# Mutations in a nanobody designed against a Roadblock/LAMTOR2 domain protein

The target was a bacterial Roadblock/LAMTOR2 domain-containing protein.

Target sequence: MMKEVLERINSISGVKGSMVVGKDGIIIESSALSSVDSDLLAAMVAKVGKEMEERINARKNFMVTVNGEGGIILFGVEEDFILAVIARKDANIGGLRLEIKKGIEKIKEELG

Starting nanobody, numbered sequentially like the target: EVQLVESGGGLVQAGGSLRLSCVASGITASQNLIAWYRQPPGNERDWVATIFLSVTLYADSVKGRFTVSRDNAKNTLYLQMNSLEPEDTATYYCWDLFNEIWGQGTLVTVSS

Predicted structure:
Amino acid sequence: MMKEVLERINSISGVKGSMVVGKDGIIIESSALSSVDSDLLAAMVAKVGKEMEERINARKNFMVTVNGEGGIILFGVEEDFILAVIARKDANIGGLRLEIKKGIEKIKEELG
Amino acid sequence: EVQLVESGGGLVQAGGSLRLSCVASGITASQNLIAWYRQPPGNERDWVATIFLSVTLYADSVKGRFTVSRDNAKNTLYLQMNSLEPEDTATYYCWDLFNEIWGQGTLVTVSS
């Protein structure tokens, strides 16, 4: 279940919320995010993910980490979806990256 | 202290244009995710436009009419609004996703 994946990610210290987004920017599932944050995050990861795929001519899936002054955004770009997470700066990045990878694999099984 | 200050709002006739400014202080605008939102009278705040990593994103309702840009030297975001319609009447806000802070807003009124 996508919702169970997102809830497990949200349980990691520092995570503010998470979502699964289609490559076209349509929200598939969102957890622990306000509508304001969900719309912005979905639009951003879909557009940035597409731009990065085109520019690096990626033949593999990839993960993007954005370190800002006030927080962190991580998103994994897959063939059919994006798994995105927003967290505080004090989040355990290593643990979060591992849980995102696990979550991506579970979502791929559900979608595939 | 992180602050966002919007300006440039006013009364304009349908079909007209306005340019809004959002001056950031206490943060570097290019290292944060700052977005334009608007709140029509009696309604919730809706996302309008964002610029991030030089990628621009727009809500469907404003595509082709609004242009977002950033001047890094002035630490300022702009929203160029063209072909304004009465439905664009709203208080326009900047929102910083990482710091979760709103500006005080600038009122735009579009008369028919």
């Amino acid at each position: 279940m996508m919702k169970e994946v997102l809830e497990r990610i949200n349980s990691i210290s520092g995570v503010k919320g998470s979502m699964v987004v289609g490559k076209d920017g349509i929200i598939i599932e969102s957890s622990a995010l306000s509508s304001v944050d969900s719309d912005l995050l979905a639009a951003m990861v879909a557009k940035v993910g597409k731009e990065m795929e085109e520019r690096i001519n990626a033949r593999k899936n990839f993960m993007v980490t954005v370190n800002g002054e006030g927080g962190i955004i991580l998103f994994g770009v897959e063939e059919d979806f994006i798994l995105a997470v927003i967290a505080r700066k004090d989040a355990n990045i290593g643990g979060l990256r591992l849980e995102i990878k696990k979550g991506i694999e579970k979502i791929k099984e559900e979608l595939g | 202290e992180v602050q966002l200050v919007e300006s440039g709002g006013g009364l304009v006739q349908a079909g007209g244009s306005l340019r809004l400014s959002c001056v950031a202080s206490g943060i570097t605008a290019s290292q944060n995710l700052i977005a334009w939102y608007r709140q029509p009278p009696g309604n919730e705040r809706d996302w309008v436009a964002t610029i991030f990593l030089s990628v621009t994103l727009y809500a469907d309702s404003v595509k082709g009419r609004f242009t977002v840009s950033r001047d890094n030297a002035k630490n300022t975001l702009y929203l160029q609004m063209n072909s304004l319609e009465p439905e664009d009447t709203a208080t326009y806000y900047c929102w910083d996703l990482f710091n979760e802070i709103w500006g005080q807003g600038t009122l735009v009124t579009v008369s028919s």

All structures and binding outcomes are predictions from modelled interfaces, not measurements.

## Design 1: T56Q and E100S

The T56Q/E100S binder was predicted to grip the target about as tightly as the starting nanobody, which remained the working design. In CDR2, T56 had only grazed target K47, and glutamine made no lasting contact. In CDR3, serine gave up the E100 salt bridge to target K16 but removed a negative charge near target D37, effects that may have cancelled.

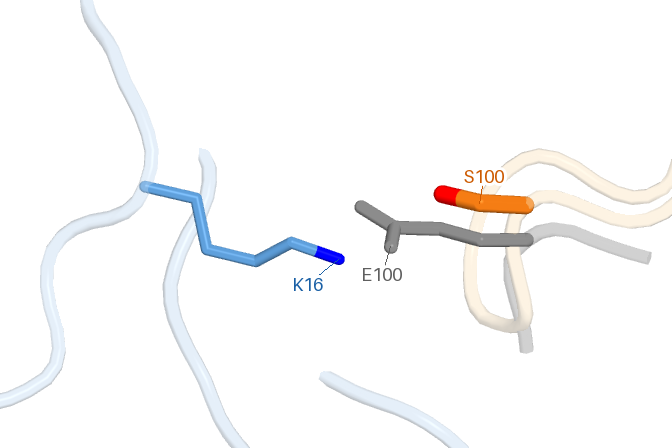
E100S beside target K16, with the old side chain gray, the new one orange and target residues blue. Here and below, any dashes link polar atoms that lie close in one sampled model; the description keeps to bonds found in a majority of the models.

## Design 2: N32R and L57W

Introducing N32R and L57W lowered predicted binding, and neither was kept. N32 in CDR1 had hydrogen-bonded to target E69, while L57 in CDR2 had rested against helical target residues A43, M44 and K47. Both replacements were bulkier and may have fitted poorly, but the variant could not be positioned reliably.

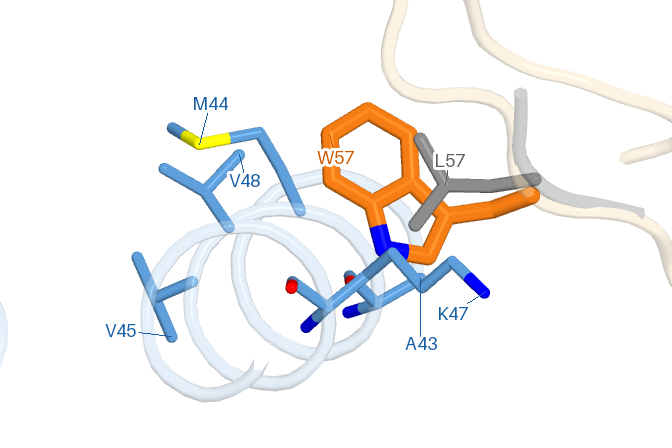
L57W, laid onto the earlier pose, with target A43, M44, V45, K47 and V48.

## Design 3: Q31K and N32R

The CDR1 pair Q31K/N32R was computed to be unfavorable and was dropped. Q31 had brushed target G68 and E69, beside the N32 hydrogen bond. Positive charges might seem suited to a glutamate, yet no dependable complex emerged to show a salt bridge.

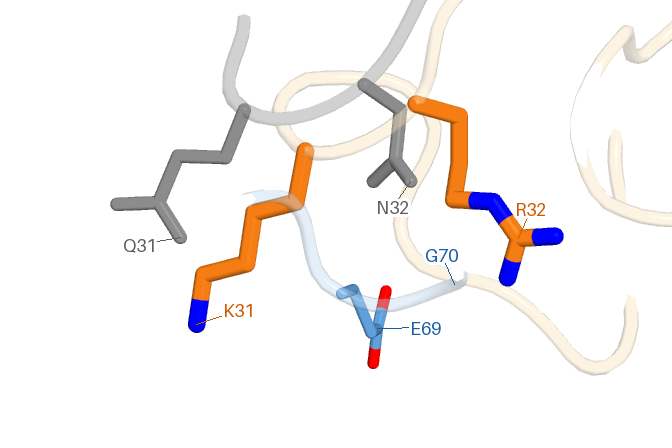
N32R and Q31K near target E69 and G70.

## Design 4: L57Q and W95V

The L57Q/W95V form was predicted to hold the target less tightly and was set aside. Glutamine put a polar group where leucine had met the target helix, and valine could not reproduce the hydrogen bond from W95 in CDR3 to target D37. Either change could have mattered, and the binding geometry was uncertain.

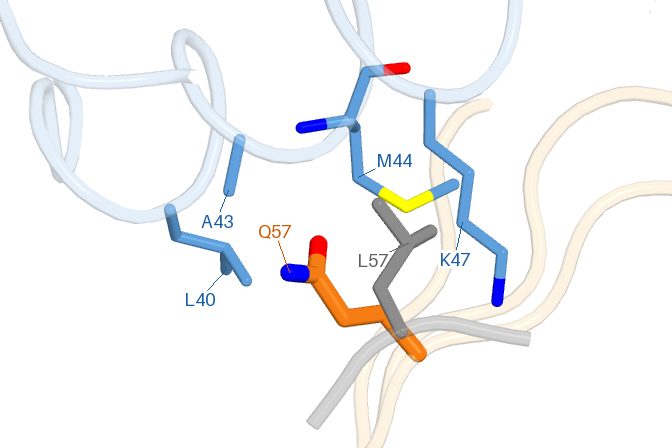
L57Q with target L40, A43, M44 and K47.

## Design 5: L57Q and F98G

Combining L57Q with F98G reduced predicted binding, leaving the working design unchanged. F98 in CDR3 had covered target G68, G70, G71, I72 and I73. Glycine offered no side chain for that surface, so the pair probably weakened two nonpolar contact areas, although the model settled on no clear orientation.

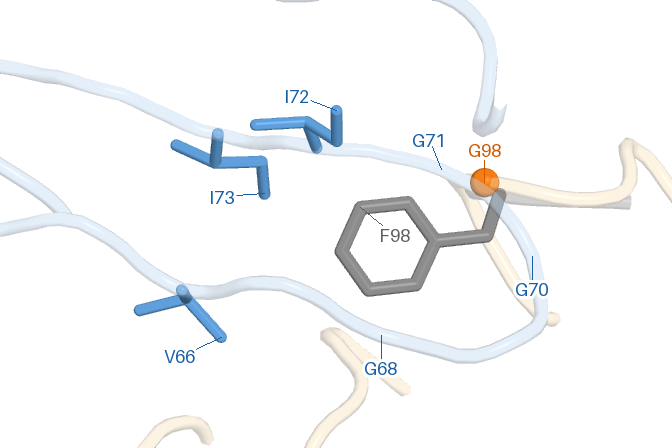
F98G with target V66, G68, G70, G71, I72 and I73.

## Design 6: L33F and N99T

L33F with N99T was favorable in the prediction and became the working design. In CDR1, L33 had contacted target L40 and M44, and the larger phenylalanine also reached L41. CDR3 position 99 only skimmed target G70 with either residue. Binder L53 gained contact with target V48, while N32 lost its hydrogen bond to target E69. Fuller hydrophobic packing was a plausible explanation, though neither mutation was tested alone.

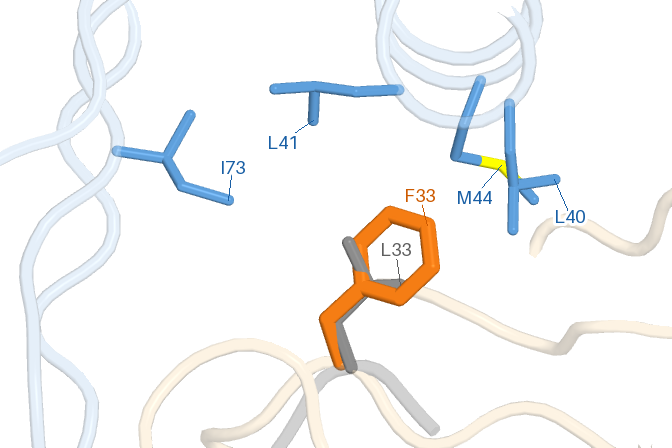
L33F with target L40, L41, M44 and I73.

## Design 7: Q31S and L53F

The Q31S/L53F binder had a weaker predicted grip than the working design and was not retained. Q31 had lain loosely along target residues V66 to E69, and L53 in CDR2 had sat against target V48 and V66. An aromatic ring may have crowded those valines, but no trustworthy model was available to check this.

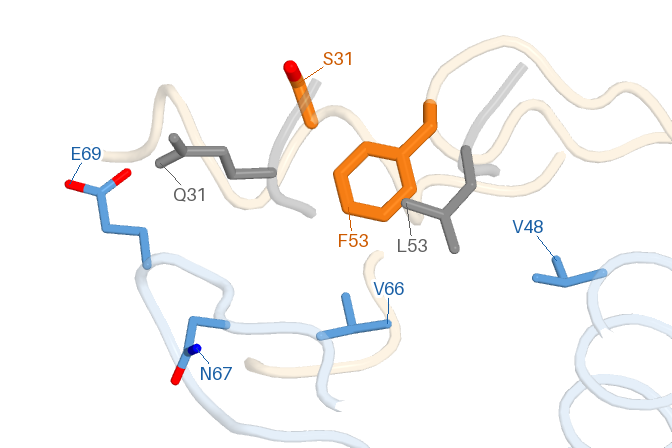
L53F and Q31S with target V48, V66, N67 and E69.

## Design 8: L53F and L57F

Introducing L53F and L57F lowered the expected affinity, so both leucines stayed. The mutations preserved hydrophobicity against target V48 and V66 and against target A43, M44 and K47, respectively. The binder's placement was unresolved, but the result suggested that shape mattered at one or both sites.

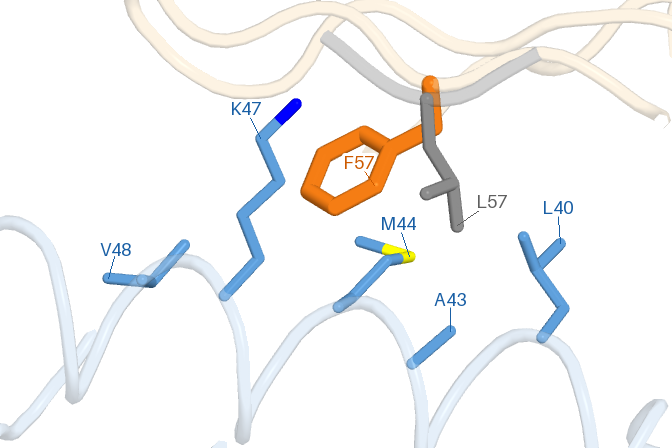
L57F with target L40, A43, M44, K47 and V48.

## Design 9: F98L

F98L was predicted to be strongly favorable and was carried forward. Leucine kept contact with target G70, G71 and I73, and its backbone formed a hydrogen bond to target K16. Binder F33 and F52 both reached target I73, and N32 regained its bond to target E69. The smaller side chain may have let the surrounding loops settle better in this background.

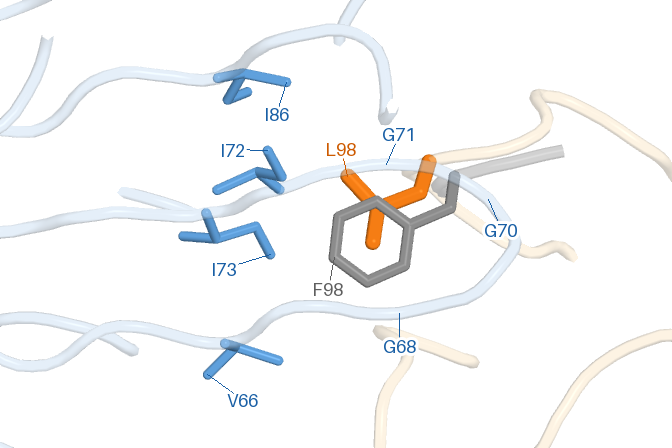
F98L with target V66, G68, G70, G71, I72, I73 and I86.

## Design 10: T50A and F52L

The T50A/F52L form was predicted to grip more tightly and became the working design. Both CDR2 side chains shrank. Alanine only grazed target L40 and M44, whereas threonine had pressed against M44. Leucine retained target M44 and V66 but lost I73 and F75. Framework Y37 gained packing on target L40, while binder D46 approached the like-charged target D37. These contacts did not readily explain the improvement.

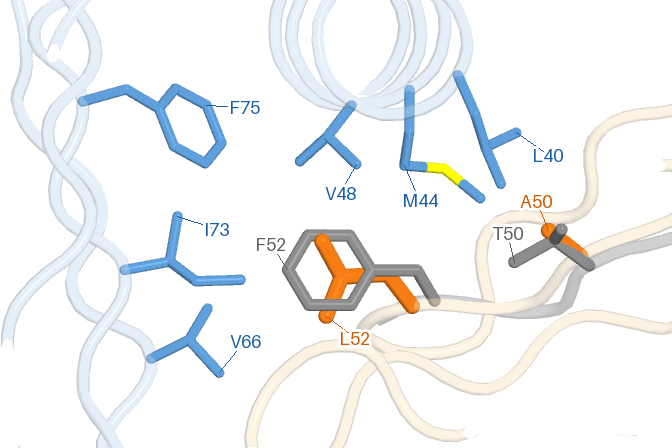
F52L and T50A with target L40, M44, V48, V66, I73 and F75.

## Design 11: L98F

Introducing L98F left predicted binding essentially intact, and the working design kept leucine. Phenylalanine added target V66 and G68 to the G70 to I73 stretch that leucine covered, but binder F33 lost target I73. The earlier advantage of leucine therefore appeared to depend on its neighbors, two of which had since become smaller.

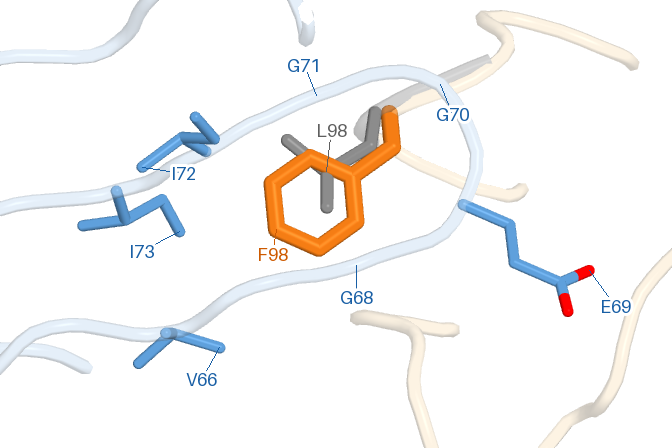
L98F with target V66 and G68 through I73.

## Design 12: L52R and D96F

L52R with D96F was computed to be strongly unfavorable and was discarded. Arginine kept target V66 and hydrogen-bonded to the backbone of target N67, but lost M44. In CDR3, D96 had made no persistent contact, whereas phenylalanine lay against target E69 and G70. Binder T28 lost its hydrogen bonds to target E69. A charge at a nonpolar site, disruption around E69, or both may have outweighed the new contacts.

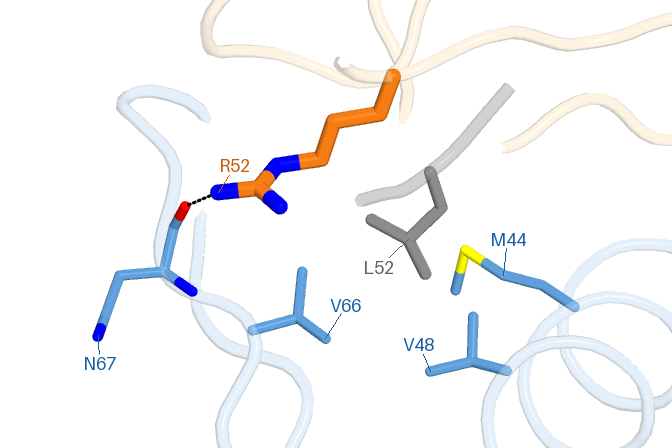
L52R with target M44, V48, V66 and N67.

## Design 13: Q31L and L57P

The Q31L/L57P binder was predicted to hold the target far less tightly and was not pursued. Q31 had been peripheral, while L57 had contacted target A43 and M44. Proline restricts the backbone and lacks an amide hydrogen, so it may have distorted CDR2, although no credible complex was obtained.

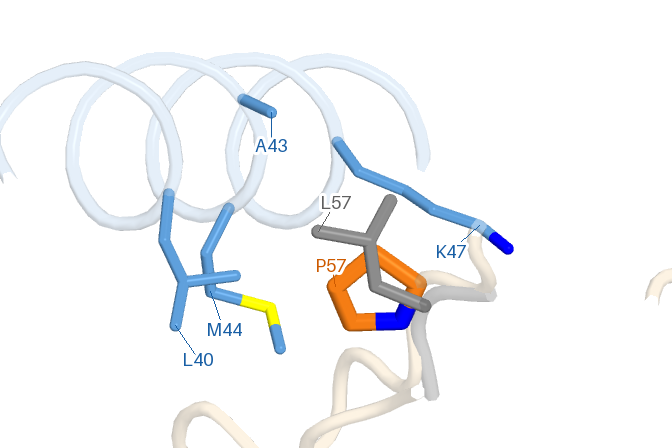
L57P, laid onto the earlier pose, with target L40, A43, M44 and K47.

## Design 14: V55A

Introducing V55A had little effect on predicted binding, and valine was retained. This CDR2 residue had touched target M44, K47, V48 and E51, of which alanine kept K47 and V48. New contacts from binder A50 to target L40 and from binder L57 to target K47 may have compensated.

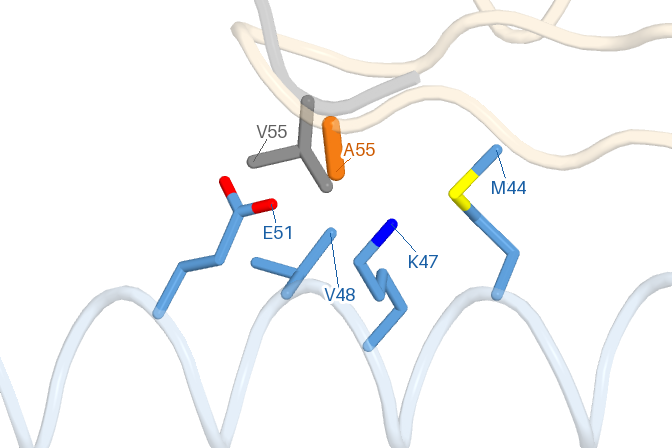
V55A with target M44, K47, V48 and E51.

## Design 15: G26S and L57F

G26S with L57F was markedly unfavorable in the prediction and was dropped. G26 in CDR1 had scarcely met target E69, and the variant's own contacts could not be established. Its recurrence in a weaker design cast suspicion on phenylalanine at position 57, facing target A43 and M44, without isolating it.

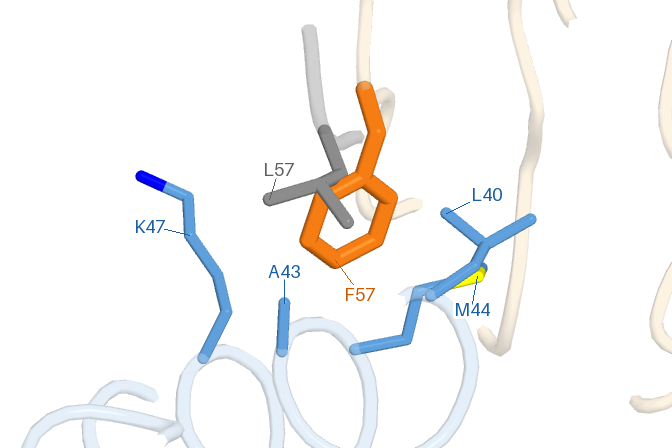
L57F with target L40, A43, M44 and K47.

## Design 16: G26F

The G26F form was predicted to grip about as tightly as the working design and was not adopted. Unlike glycine, the ring packed against target E69, and binder Q31 gained a hydrogen bond to the backbone of target N67. However, binder T28 lost its bonds to target E69, suggesting an even exchange of contacts.

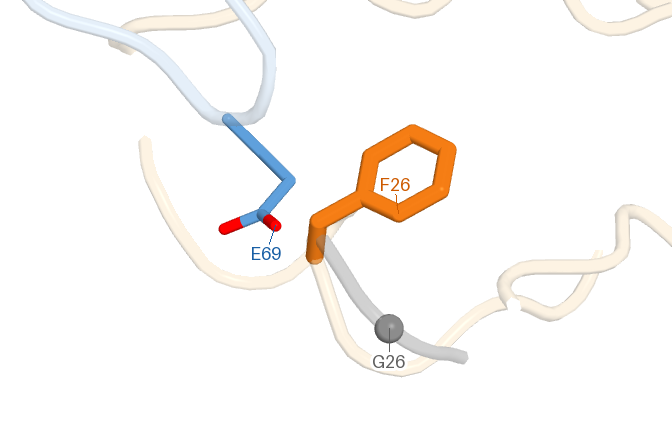
G26F beside target E69, with the old binder laid onto the new pose.

## Design 17: W95F and L98F

Introducing W95F and L98F raised predicted binding, and the pair was carried forward. W95 now only brushed target D37 and L40, and its replacement made no sustained contact. F98 gained target V66 and G68, lost G70, and formed a backbone hydrogen bond to target K16. Because L98F alone had been neutral in the same background, the gain implicated W95F or the combination, perhaps through a better-seated CDR3.

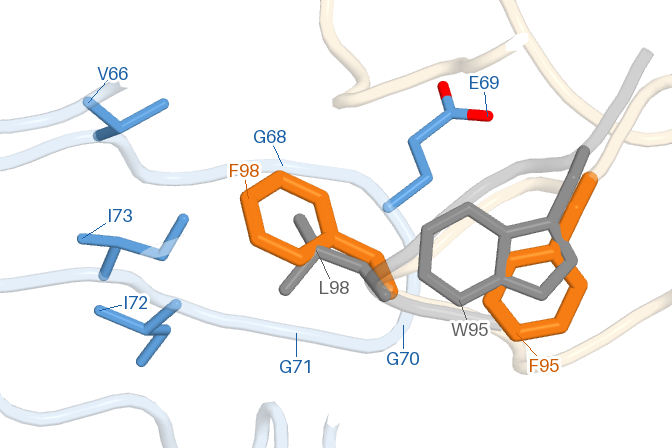
L98F and W95F with target V66 and G68 through I73.

## Design 18: F33D and L97I

F33D with L97I was predicted to be highly unfavorable and was not kept. F33 had bridged target L40, L41, M44 and I73, whereas aspartate left that patch and barely reached target G68 and E69. In CDR3, isoleucine contacted target M44 instead of L40. Replacing a hydrophobic anchor with a charge was the likelier cause, though the mutations were not separated.

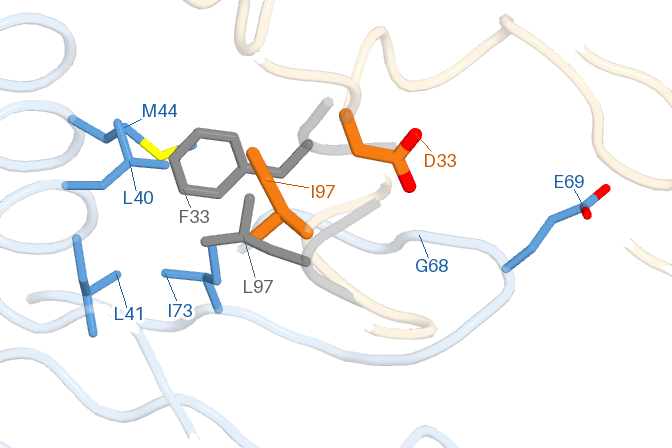
F33D and L97I with target L40, L41, M44, G68, E69 and I73.

## Final design and target preferences

Design 17 was the best overall, with a confidently modelled interface and far stronger predicted binding than the start. It carried L33F, T50A, F52L, W95F and N99T, with position 98 restored to phenylalanine.

Final sequence: EVQLVESGGGLVQAGGSLRLSCVASGITASQNFIAWYRQPPGNERDWVAAILLSVTLYADSVKGRFTVSRDNAKNTLYLQMNSLEPEDTATYYCFDLFTEIWGQGTLVTVSS

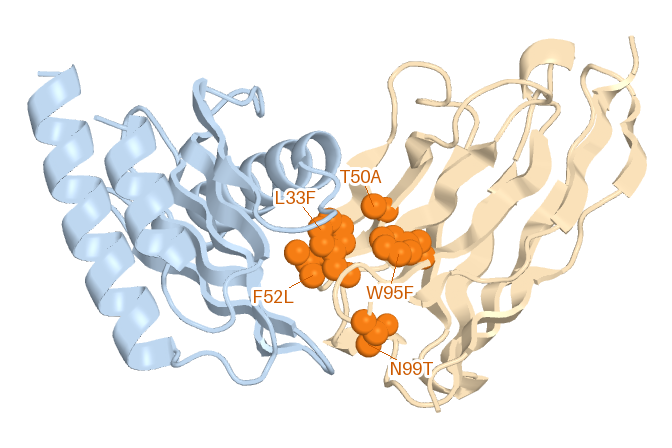
The final complex, with the target pale blue, the binder pale orange and side chains differing from the start as orange spheres.

The predictions favored nonpolar coverage of the target helix around L40 and M44. Binder F33 spanned this patch and reached target I73, supported by aromatic Y37 and W47 and by leucines at 52, 57 and 97. Binder position 98 suited phenylalanine or leucine against the target's glycine-rich loop and I73, depending on its neighbors. Position 55 tolerated valine or alanine, and small alanine at 50 and phenylalanine at 95 each belonged to a favorable pair.

Polar contacts bordered this core: binder T28 and N32 hydrogen-bonded to target E69, Y37 to target D37, and the T56 backbone to target K47. Target K16 engaged the F98 backbone and E100, although that salt bridge appeared dispensable in the starting background.

The predictions disfavored designs with a charge at binder position 33 or 52, arginine at 32, phenylalanine at 53, glycine at 98, or any tested replacement of L57. All of these came from paired mutations, so their individual costs remained inferences. Overall, the models favored well-fitted hydrophobic side chains over simply larger ones.